# Side-chain replacements in a minibinder against ribonuclease Z

A phenylalanine at the very end of the target chain marked one edge of this site on ribonuclease Z from Flavobacteriia. Before it ran a helix mixing acidic and hydrophobic side chains, and at the other edge lay two aspartates and a stretch of loop.

Target sequence: MIIEKTDIATVIRNEKLSILDFFSNFSKNYAKFKNENLILDFSKSKGVDKENILLFLPIVKQHKNNGRSIVIILNEIEADNFPDEIIVVPTLVEGIDIIEMENIERDLGF

Starting minibinder, 76 residues: MSRYLARRLAFVIVAYAVATGEEDEAEELLRRVGKDRRFARYVRRYSSPRGRAYLRDPELRERIKRFARRVLRRLR

Structure prediction before any mutation:
Amino acid sequence: MIIEKTDIATVIRNEKLSILDFFSNFSKNYAKFKNENLILDFSKSKGVDKENILLFLPIVKQHKNNGRSIVIILNEIEADNFPDEIIVVPTLVEGIDIIEMENIERDLGF
Amino acid sequence: MSRYLARRLAFVIVAYAVATGEEDEAEELLRRVGKDRRFARYVRRYSSPRGRAYLRDPELRERIKRFARRVLRRLR
Repeated sequence: MIIEKTDIATVIRNEKLSILDFFSNFSKNYAKFKNENLILDFSKSKGVDKENILLFLPIVKQHKNNGRSIVIILNEIEADNFPDEIIVVPTLVEGIDIIEMENIERDLGF
Repeated sequence: MSRYLARRLAFVIVAYAVATGEEDEAEELLRRVGKDRRFARYVRRYSSPRGRAYLRDPELRERIKRFARRVLRRLR
């Protein structure tokens, strides 16, 4: 897992792990990220399918309950194939836009 | 159109039109995105009194305008 902290979010990239192994490592370390906006970048991940991404649903729900954003970068699968809680966008630029929009929504009381 | 694009466009269109009075540009964008039901849902959400609360906060209004302009530039 490659970790980059930015002003708006912590970006966690996967290049070499299976999504299952990434999920295991991320889950084990989740406590240190629970109060940050997160981008999980799977753009270089191989063999990613819908079922792999659905593993994240409980953590995504928990993270939203913490009042923070979590967005997945994945360019191979249509976002509409996932529950509304799971935010999948094709590029990092779009992920940052979503997080900034959600920061504004929270300030509006949404 | 994905639901996240629809959400961003609805937010941008409503915020921009309300903040600036530039309804013609907002209407053109509405025509291009068509009749997507998720788009209509987000337009209603951001047109609500809660979504319009930024009109009472100049700093938040400025943040929303900068965000909207950035997103609109990328969509071209």

All structures and changes in binding described here came from computation, not measurement.

In the starting model, binder helix 1 spanned the target's loop and helix, helix 3 reached the terminal Phe110, and helix 4 lay along the target helix. Each mutant was made from, and compared with, the best design so far, called the incumbent.

## Arg45Phe + Leu60Arg

With Arg45Phe + Leu60Arg, the binder was predicted to bind less avidly. Arg45 in helix 3 had rested against target Phe110, and Leu60 in helix 4 against target Leu108. The mutant could not be placed reliably. Putting a charge against leucine may have been costly, but the two replacements were not tested separately.

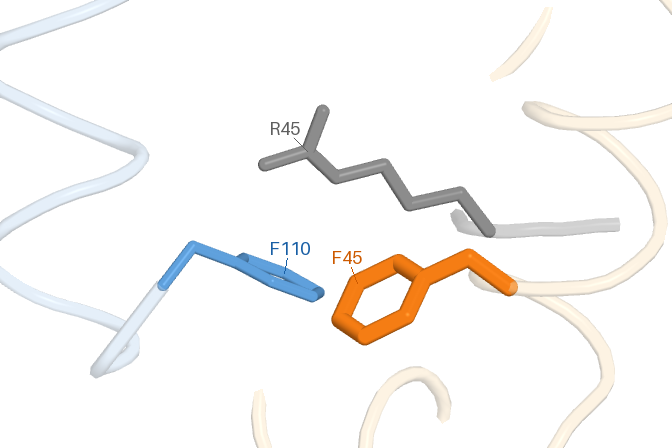
Arg45Phe near target Phe110, with the mutant laid onto the earlier pose, the old side chain gray, the new one orange and the target blue. Here and below, any dashes link polar atoms that lie close in one sampled model; a bond that most other predictions lack is treated as absent in the text.

## Arg7Trp

The predicted verdict on Arg7Trp was a loss. In helix 1, Arg7 had touched target Met101 and formed salt bridges with Glu102 and Glu105. No dependable pose emerged, but tryptophan cannot supply the positive charge that these glutamates probably favored.

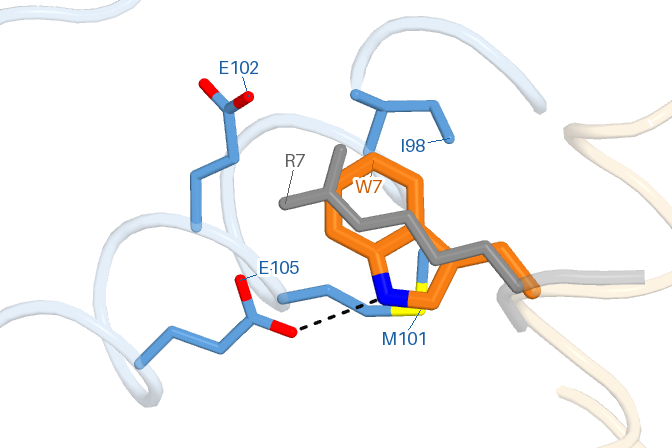
Arg7Trp among target Ile98, Met101, Glu102 and Glu105.

## Arg50Ala + Phe67Gln

When introduced together, Arg50Ala + Phe67Gln impaired predicted binding. Arg50 in helix 3 had hydrogen-bonded to the backbone of target Gly109 and leaned on Phe110. Phe67 in helix 4 had nestled among target Asp97, Glu100, Met101 and Ile104. The mutant's placement was uncertain, and losing either set of contacts could have mattered.

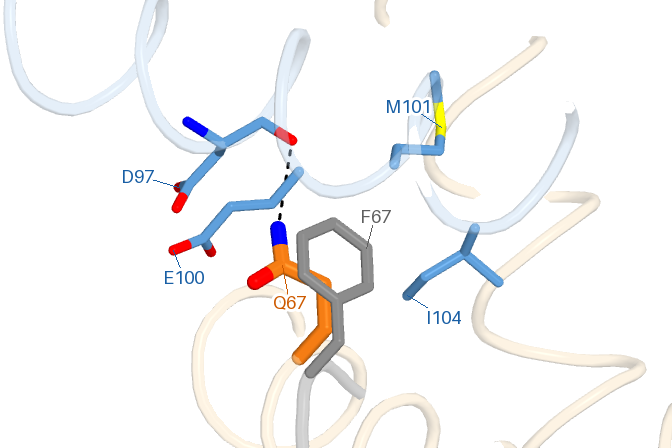
Phe67Gln with target Asp97, Glu100, Met101 and Ile104.

## Ser2Gly

Swapping in Ser2Gly was expected to leave a weaker binder. Ser2, just before helix 1, had only grazed target Asp80, and the mutant had no trustworthy pose, so contacts did not explain the result. Glycine may have loosened the start of the helix.

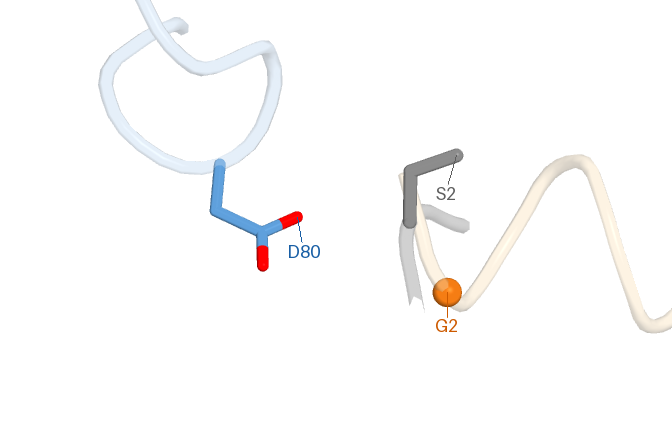
Ser2Gly beside target Asp80.

## Arg3Tyr + Arg63Met

In the Arg3Tyr + Arg63Met mutant, computed recognition of the target was poorer. Arg3 in helix 1 had paired with target Asp80 and Asp84 and hydrogen-bonded to the backbone of Ala79, Phe82, Pro83 and Ile86. Arg63 in helix 4 had paired with target Asp107. The new geometry was unresolved, though removing two cations from an acidic interface was a plausible cause.

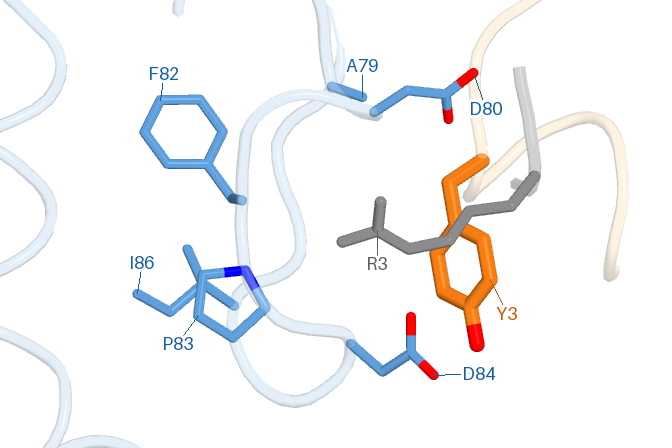
Arg3Tyr laid onto the earlier pose, near target Ala79, Asp80, Phe82, Pro83, Asp84 and Ile86.

## Arg50Leu + Ala53Met

With Arg50Leu + Ala53Met, the binder was predicted to bind more avidly. Leu50 gave up arginine's contacts with target Gly109 and Phe110 and merely brushed Leu108. In the adjoining binder loop, Met53 packed against Leu108, which alanine had scarcely reached. Binder Pro49 also gained contact with target Phe110, and binder Tyr4 with target Ile98. Added hydrophobic contact probably outweighed the lost hydrogen bond, though neither replacement could be credited alone. Both were carried forward.

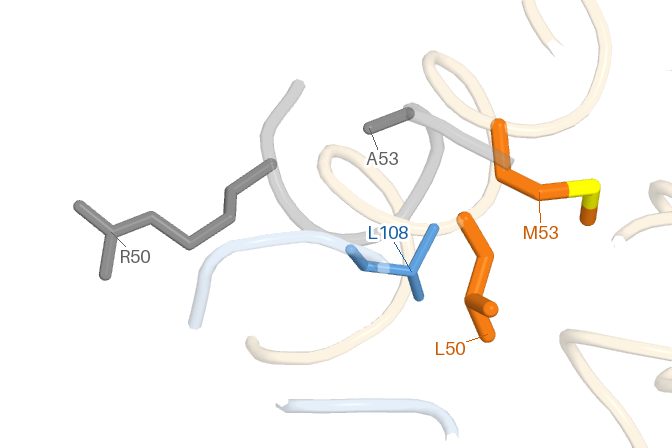
Arg50Leu + Ala53Met around target Leu108, with the old binder laid onto the new pose.

## Pro49Phe + Phe67Arg

For Pro49Phe + Phe67Arg, the computed verdict was a large loss. Pro49 in helix 3 had met target Phe110, while binder Phe67 had covered target Met101 and Ile104. No reliable pose was found. Despite the acids nearby, arginine may have been a poor substitute for a ring on that hydrophobic patch.

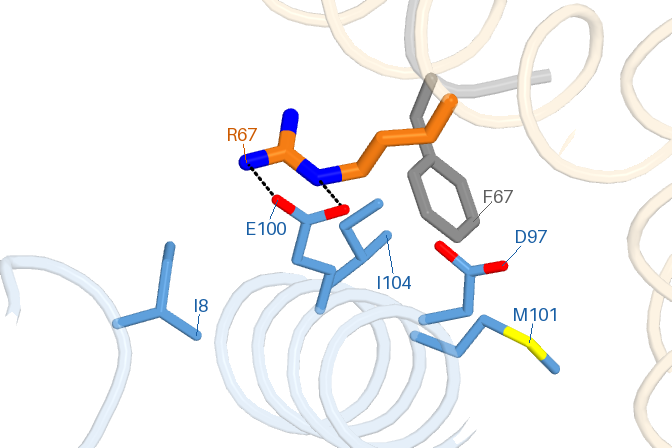
Phe67Arg facing target Asp97, Glu100, Met101 and Ile104.

## Arg3His

Introduced alone, Arg3His impaired modelled binding. His3 only skimmed target Asp80, losing the salt bridges to Asp80 and Asp84 and the backbone hydrogen bonds to Ala79, Phe82 and Pro83. Binder Tyr4 also lost its bond to the backbone of target Ile86. Histidine, shorter and mostly neutral, apparently could not sustain this network.

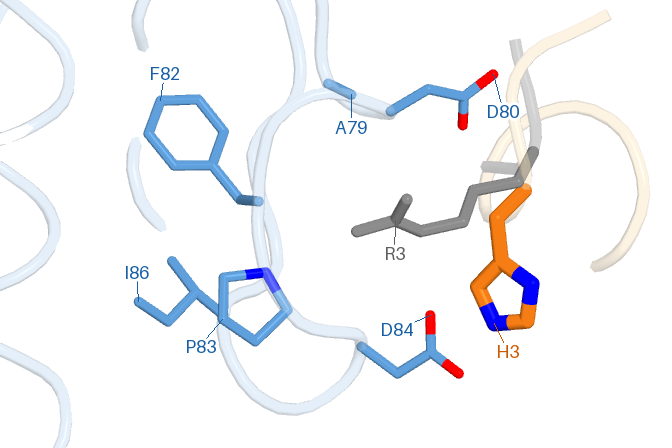
Arg3His with target Asp80, Asp84 and neighboring residues.

## Arg74Glu

Swapping in Arg74Glu left a weaker predicted binder. Near the end of helix 4, Arg74 had lain against target Val93 and paired with Asp97. Glutamate instead put a negative charge beside that aspartate. Binder Arg70 picked up a salt bridge to Asp97, but this seemingly did not offset the change from attraction to repulsion.

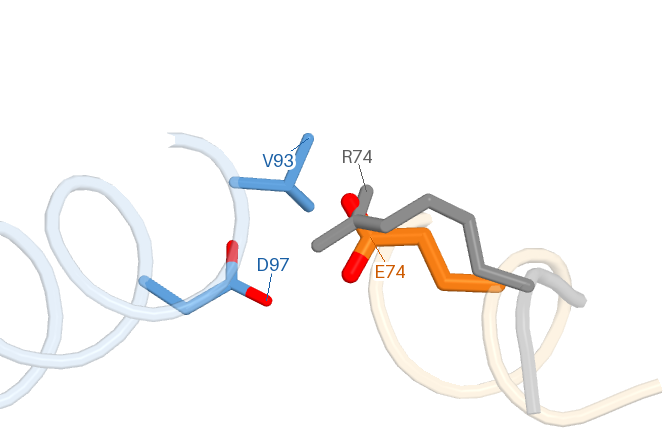
Arg74Glu beside target Val93 and Asp97.

## Tyr46Leu + Phe67Tyr

In the Tyr46Leu + Phe67Tyr mutant, predicted recognition was far poorer. Tyr46 in helix 3 had hydrogen-bonded to target Glu105 and touched Phe110. Leucine cannot make that bond, and the hydroxyl added at binder position 67 may have fitted badly around target Met101 and Ile104. Without a credible pose, both explanations remained tentative.

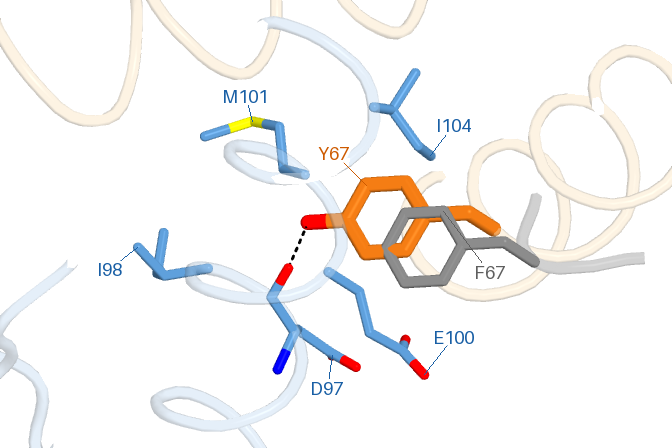
Phe67Tyr among target Asp97, Ile98, Glu100, Met101 and Ile104.

## Met53Ala + Phe67Leu

With Met53Ala + Phe67Leu, the binder was expected to bind far less avidly. The first replacement removed the methionine lying on target Leu108, and the second put a smaller, nonaromatic side chain opposite target Met101 and Ile104. The complex could not be modelled with confidence, but reduced hydrophobic coverage at either spot may have been responsible.

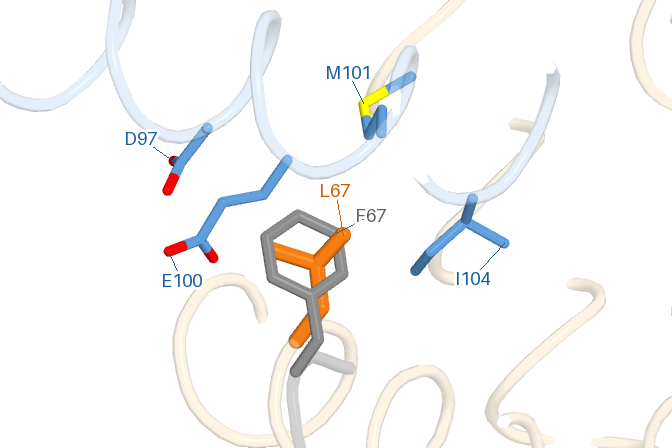
Phe67Leu opposite target Asp97, Glu100, Met101 and Ile104.

## Leu5Glu + Pro49Arg

The predicted verdict on Leu5Glu + Pro49Arg was a large gain. Arg49 kept proline's contact with target Phe110, and binder Leu50 and Met53 now joined it there, while binder Arg63 gained packing against target Ile104. Packing was lost between binder Tyr4 and target Ile98, and between binder Arg8 and target Glu94.

In helix 1, Leu5 had made no consistent contact, and Glu5 sat near the like charge of target Glu94, hardly an obvious benefit. Removing proline may have let helix 3 settle around Phe110, but neither replacement was isolated. Both entered the incumbent.

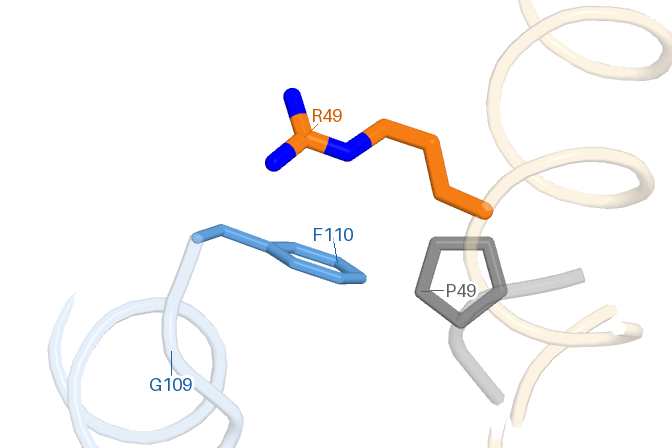
Pro49Arg beside target Gly109 and Phe110.

## Tyr4Arg + Arg38Tyr

Introducing Tyr4Arg + Arg38Tyr severely impaired computed binding. Tyr4 in helix 1 had contacted target Ala79 and Ile87 and hydrogen-bonded to the backbone of Asp84 and Ile86; arginine kept only the Ile86 and Ile87 contacts. In helix 3, Tyr38 offered nothing in place of arginine's salt bridge to target Asp80. Although binder Arg8 gained contact with target Met101, binder Arg3 lost its bonds to the backbone of Ala79, Phe82 and Pro83, suggesting that this whole edge had loosened.

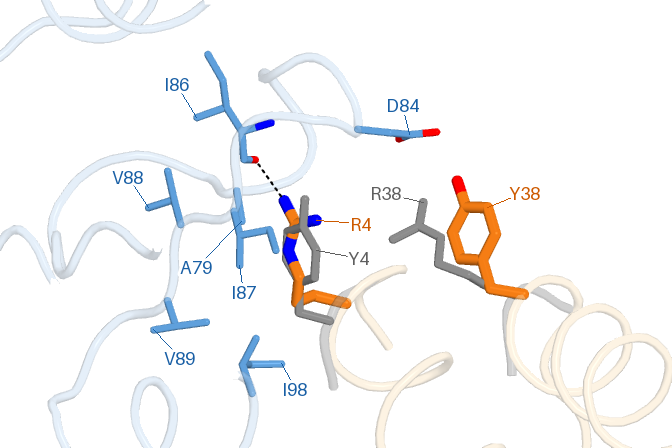
Tyr4Arg + Arg38Tyr with target residues including Ala79, Asp84, Ile86 and Ile87.

## Ile64Leu

Swapping in Ile64Leu was predicted to leave an about equally good binder. Both isomers reached target Ile104 from helix 4, suggesting some tolerance for side-chain shape, although binder Met53 lost contact with target Phe110. The incumbent kept Ile64.

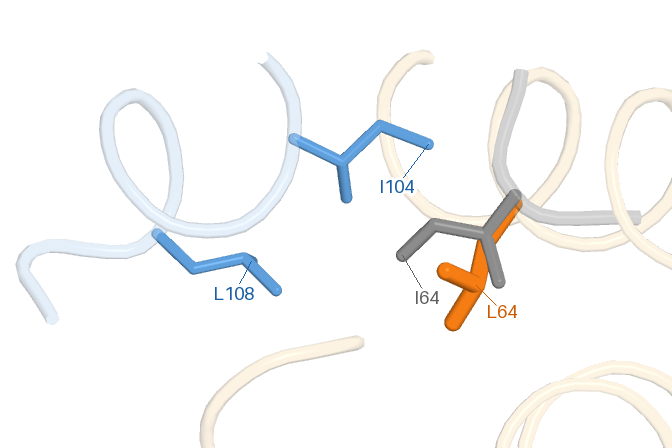
Ile64Leu near target Ile104 and Leu108.

## Leu60Trp + Phe67Asn

In the Leu60Trp + Phe67Asn mutant, modelled recognition was far poorer. Trp60 retained contact with target Leu108 and added Ile104, but Asn67 traded the ring's broad packing for a hydrogen bond to target Glu100. Binder Arg7 and Arg8 also lost packing against target Glu102 and Asp97, respectively. Extra bulk at position 60 apparently could not make up for the missing ring, and may have had its own cost.

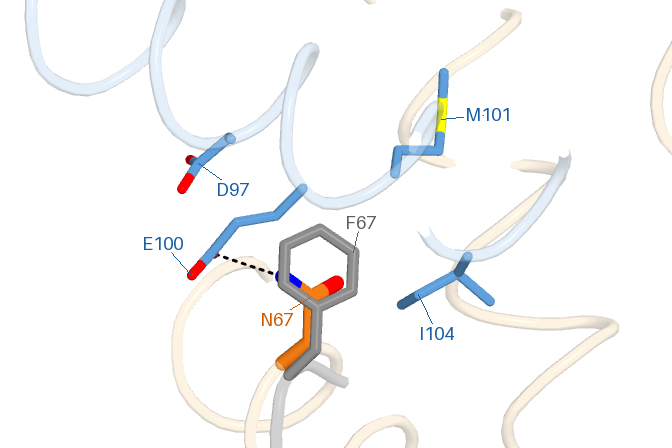
Phe67Asn facing target Asp97, Glu100, Met101 and Ile104.

## Arg7Gln + Arg70Gln

With Arg7Gln + Arg70Gln, the binder was predicted to bind much less avidly. Gln7 still touched target Met101 but lost the salt bridges to Glu102 and Glu105. Gln70 in helix 4 lost the bridge to target Glu100, and binder Arg63 slipped off target Ile104. Polarity without charge seemed insufficient opposite these glutamates.

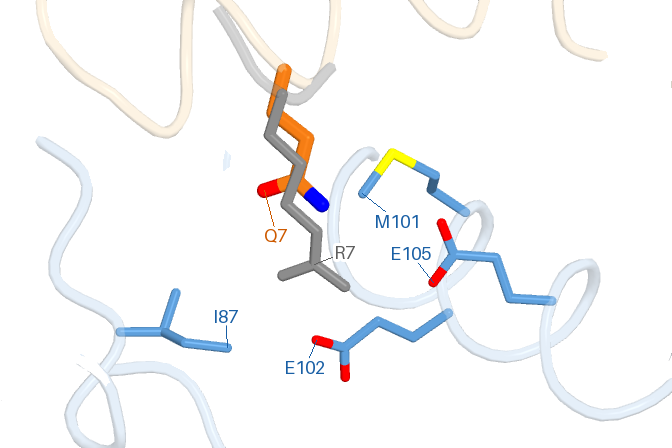
Arg7Gln among target Ile87, Met101, Glu102 and Glu105.

## Tyr4Trp

For Tyr4Trp, the computed verdict was a gain. Tryptophan surrendered tyrosine's hydrogen bonds to the backbone of target Asp84 and Ile86, along with its Ala79 contact, and lay against Asp84, Ile87 and Val88. The broader ring probably covered the loop well enough to repay those losses. Trp4 was carried forward.

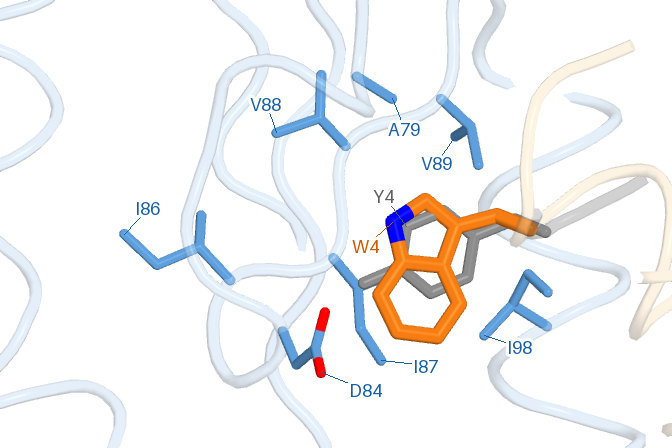
Tyr4Trp with target residues including Ala79, Asp84, Ile86, Ile87 and Val88.

## Arg63Leu + Phe67Gln

Introducing Arg63Leu + Phe67Gln greatly impaired predicted binding. Leu63 stayed on target Ile104 but could not pair with Asp107, and Gln67 made only glancing contact with target Glu100 and Ile104. Elsewhere, binder Arg3 lost a backbone hydrogen bond to target Asp80, Arg8 its salt bridge to target Glu94, and Arg74 its contact with target Val93. The disturbance thus appeared to spread well beyond the replaced residues.

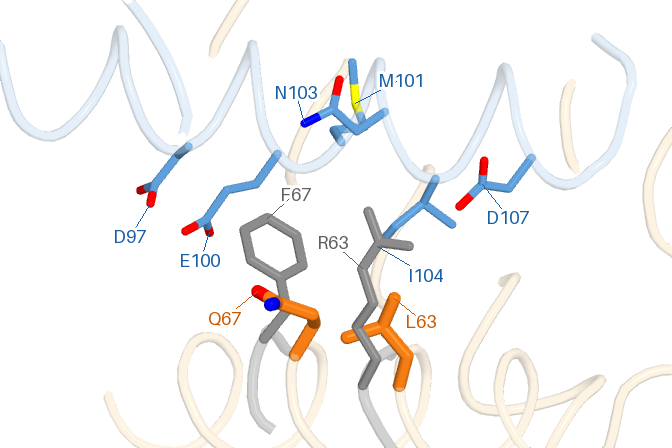
Arg63Leu + Phe67Gln along target Asp97, Glu100, Met101, Asn103, Ile104 and Asp107.

## Tyr4Trp + Leu5Glu + Pro49Arg + Arg50Leu + Ala53Met

The best design carried these five replacements. Its interface was modelled with confidence, and its predicted binding was far better than that of the starting design.

Final sequence: MSRWEARRLAFVIVAYAVATGEEDEAEELLRRVGKDRRFARYVRRYSSRLGRMYLRDPELRERIKRFARRVLRRLR

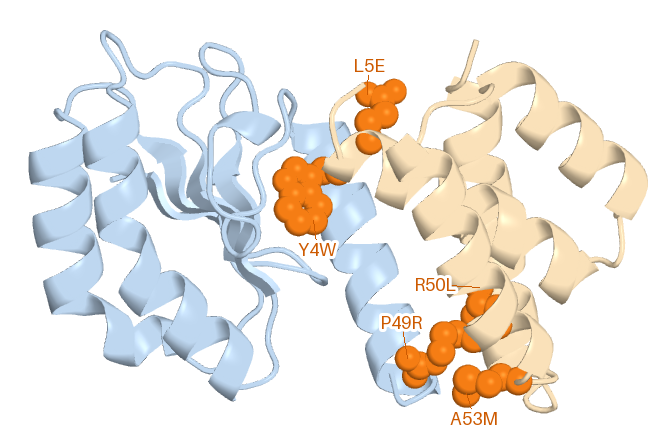
The whole final complex, with the target pale blue, the binder pale orange and the side chains that differ from the start as orange spheres.

## What the predictions favored

The predictions favored arginines opposite the target's acids: binder Arg3 at Asp80, Asp84 and the nearby backbone, Arg7 at Glu102 and Glu105, and Arg74 at Asp97. Single replacements supported each of these. Binder Arg38, Arg63 and Arg70 made further salt bridges but were changed only in double mutants, and Arg8, which paired with target Glu94 and Asp97, was never varied.

Between the charges, the models favored hydrophobic coverage: tryptophan at binder position 4 on the target loop, isoleucine or leucine at 64 on target Ile104, and phenylalanine at 67 over target Met101 and Ile104. Every mutant lacking Phe67 fared worse, even with tyrosine or leucine, although each carried a second replacement. At the target's tail, the preferred arrangement gathered binder Tyr46, Arg49, Leu50 and Met53 around Phe110, with Met53 and Leu60 on Leu108.

The predictions argued against neutralizing or reversing the salt-bridging arginines, replacing Phe67, or putting glycine at binder position 2. The improved designs all kept the charged anchors while adding or reshaping nonpolar contact at the edges of the site.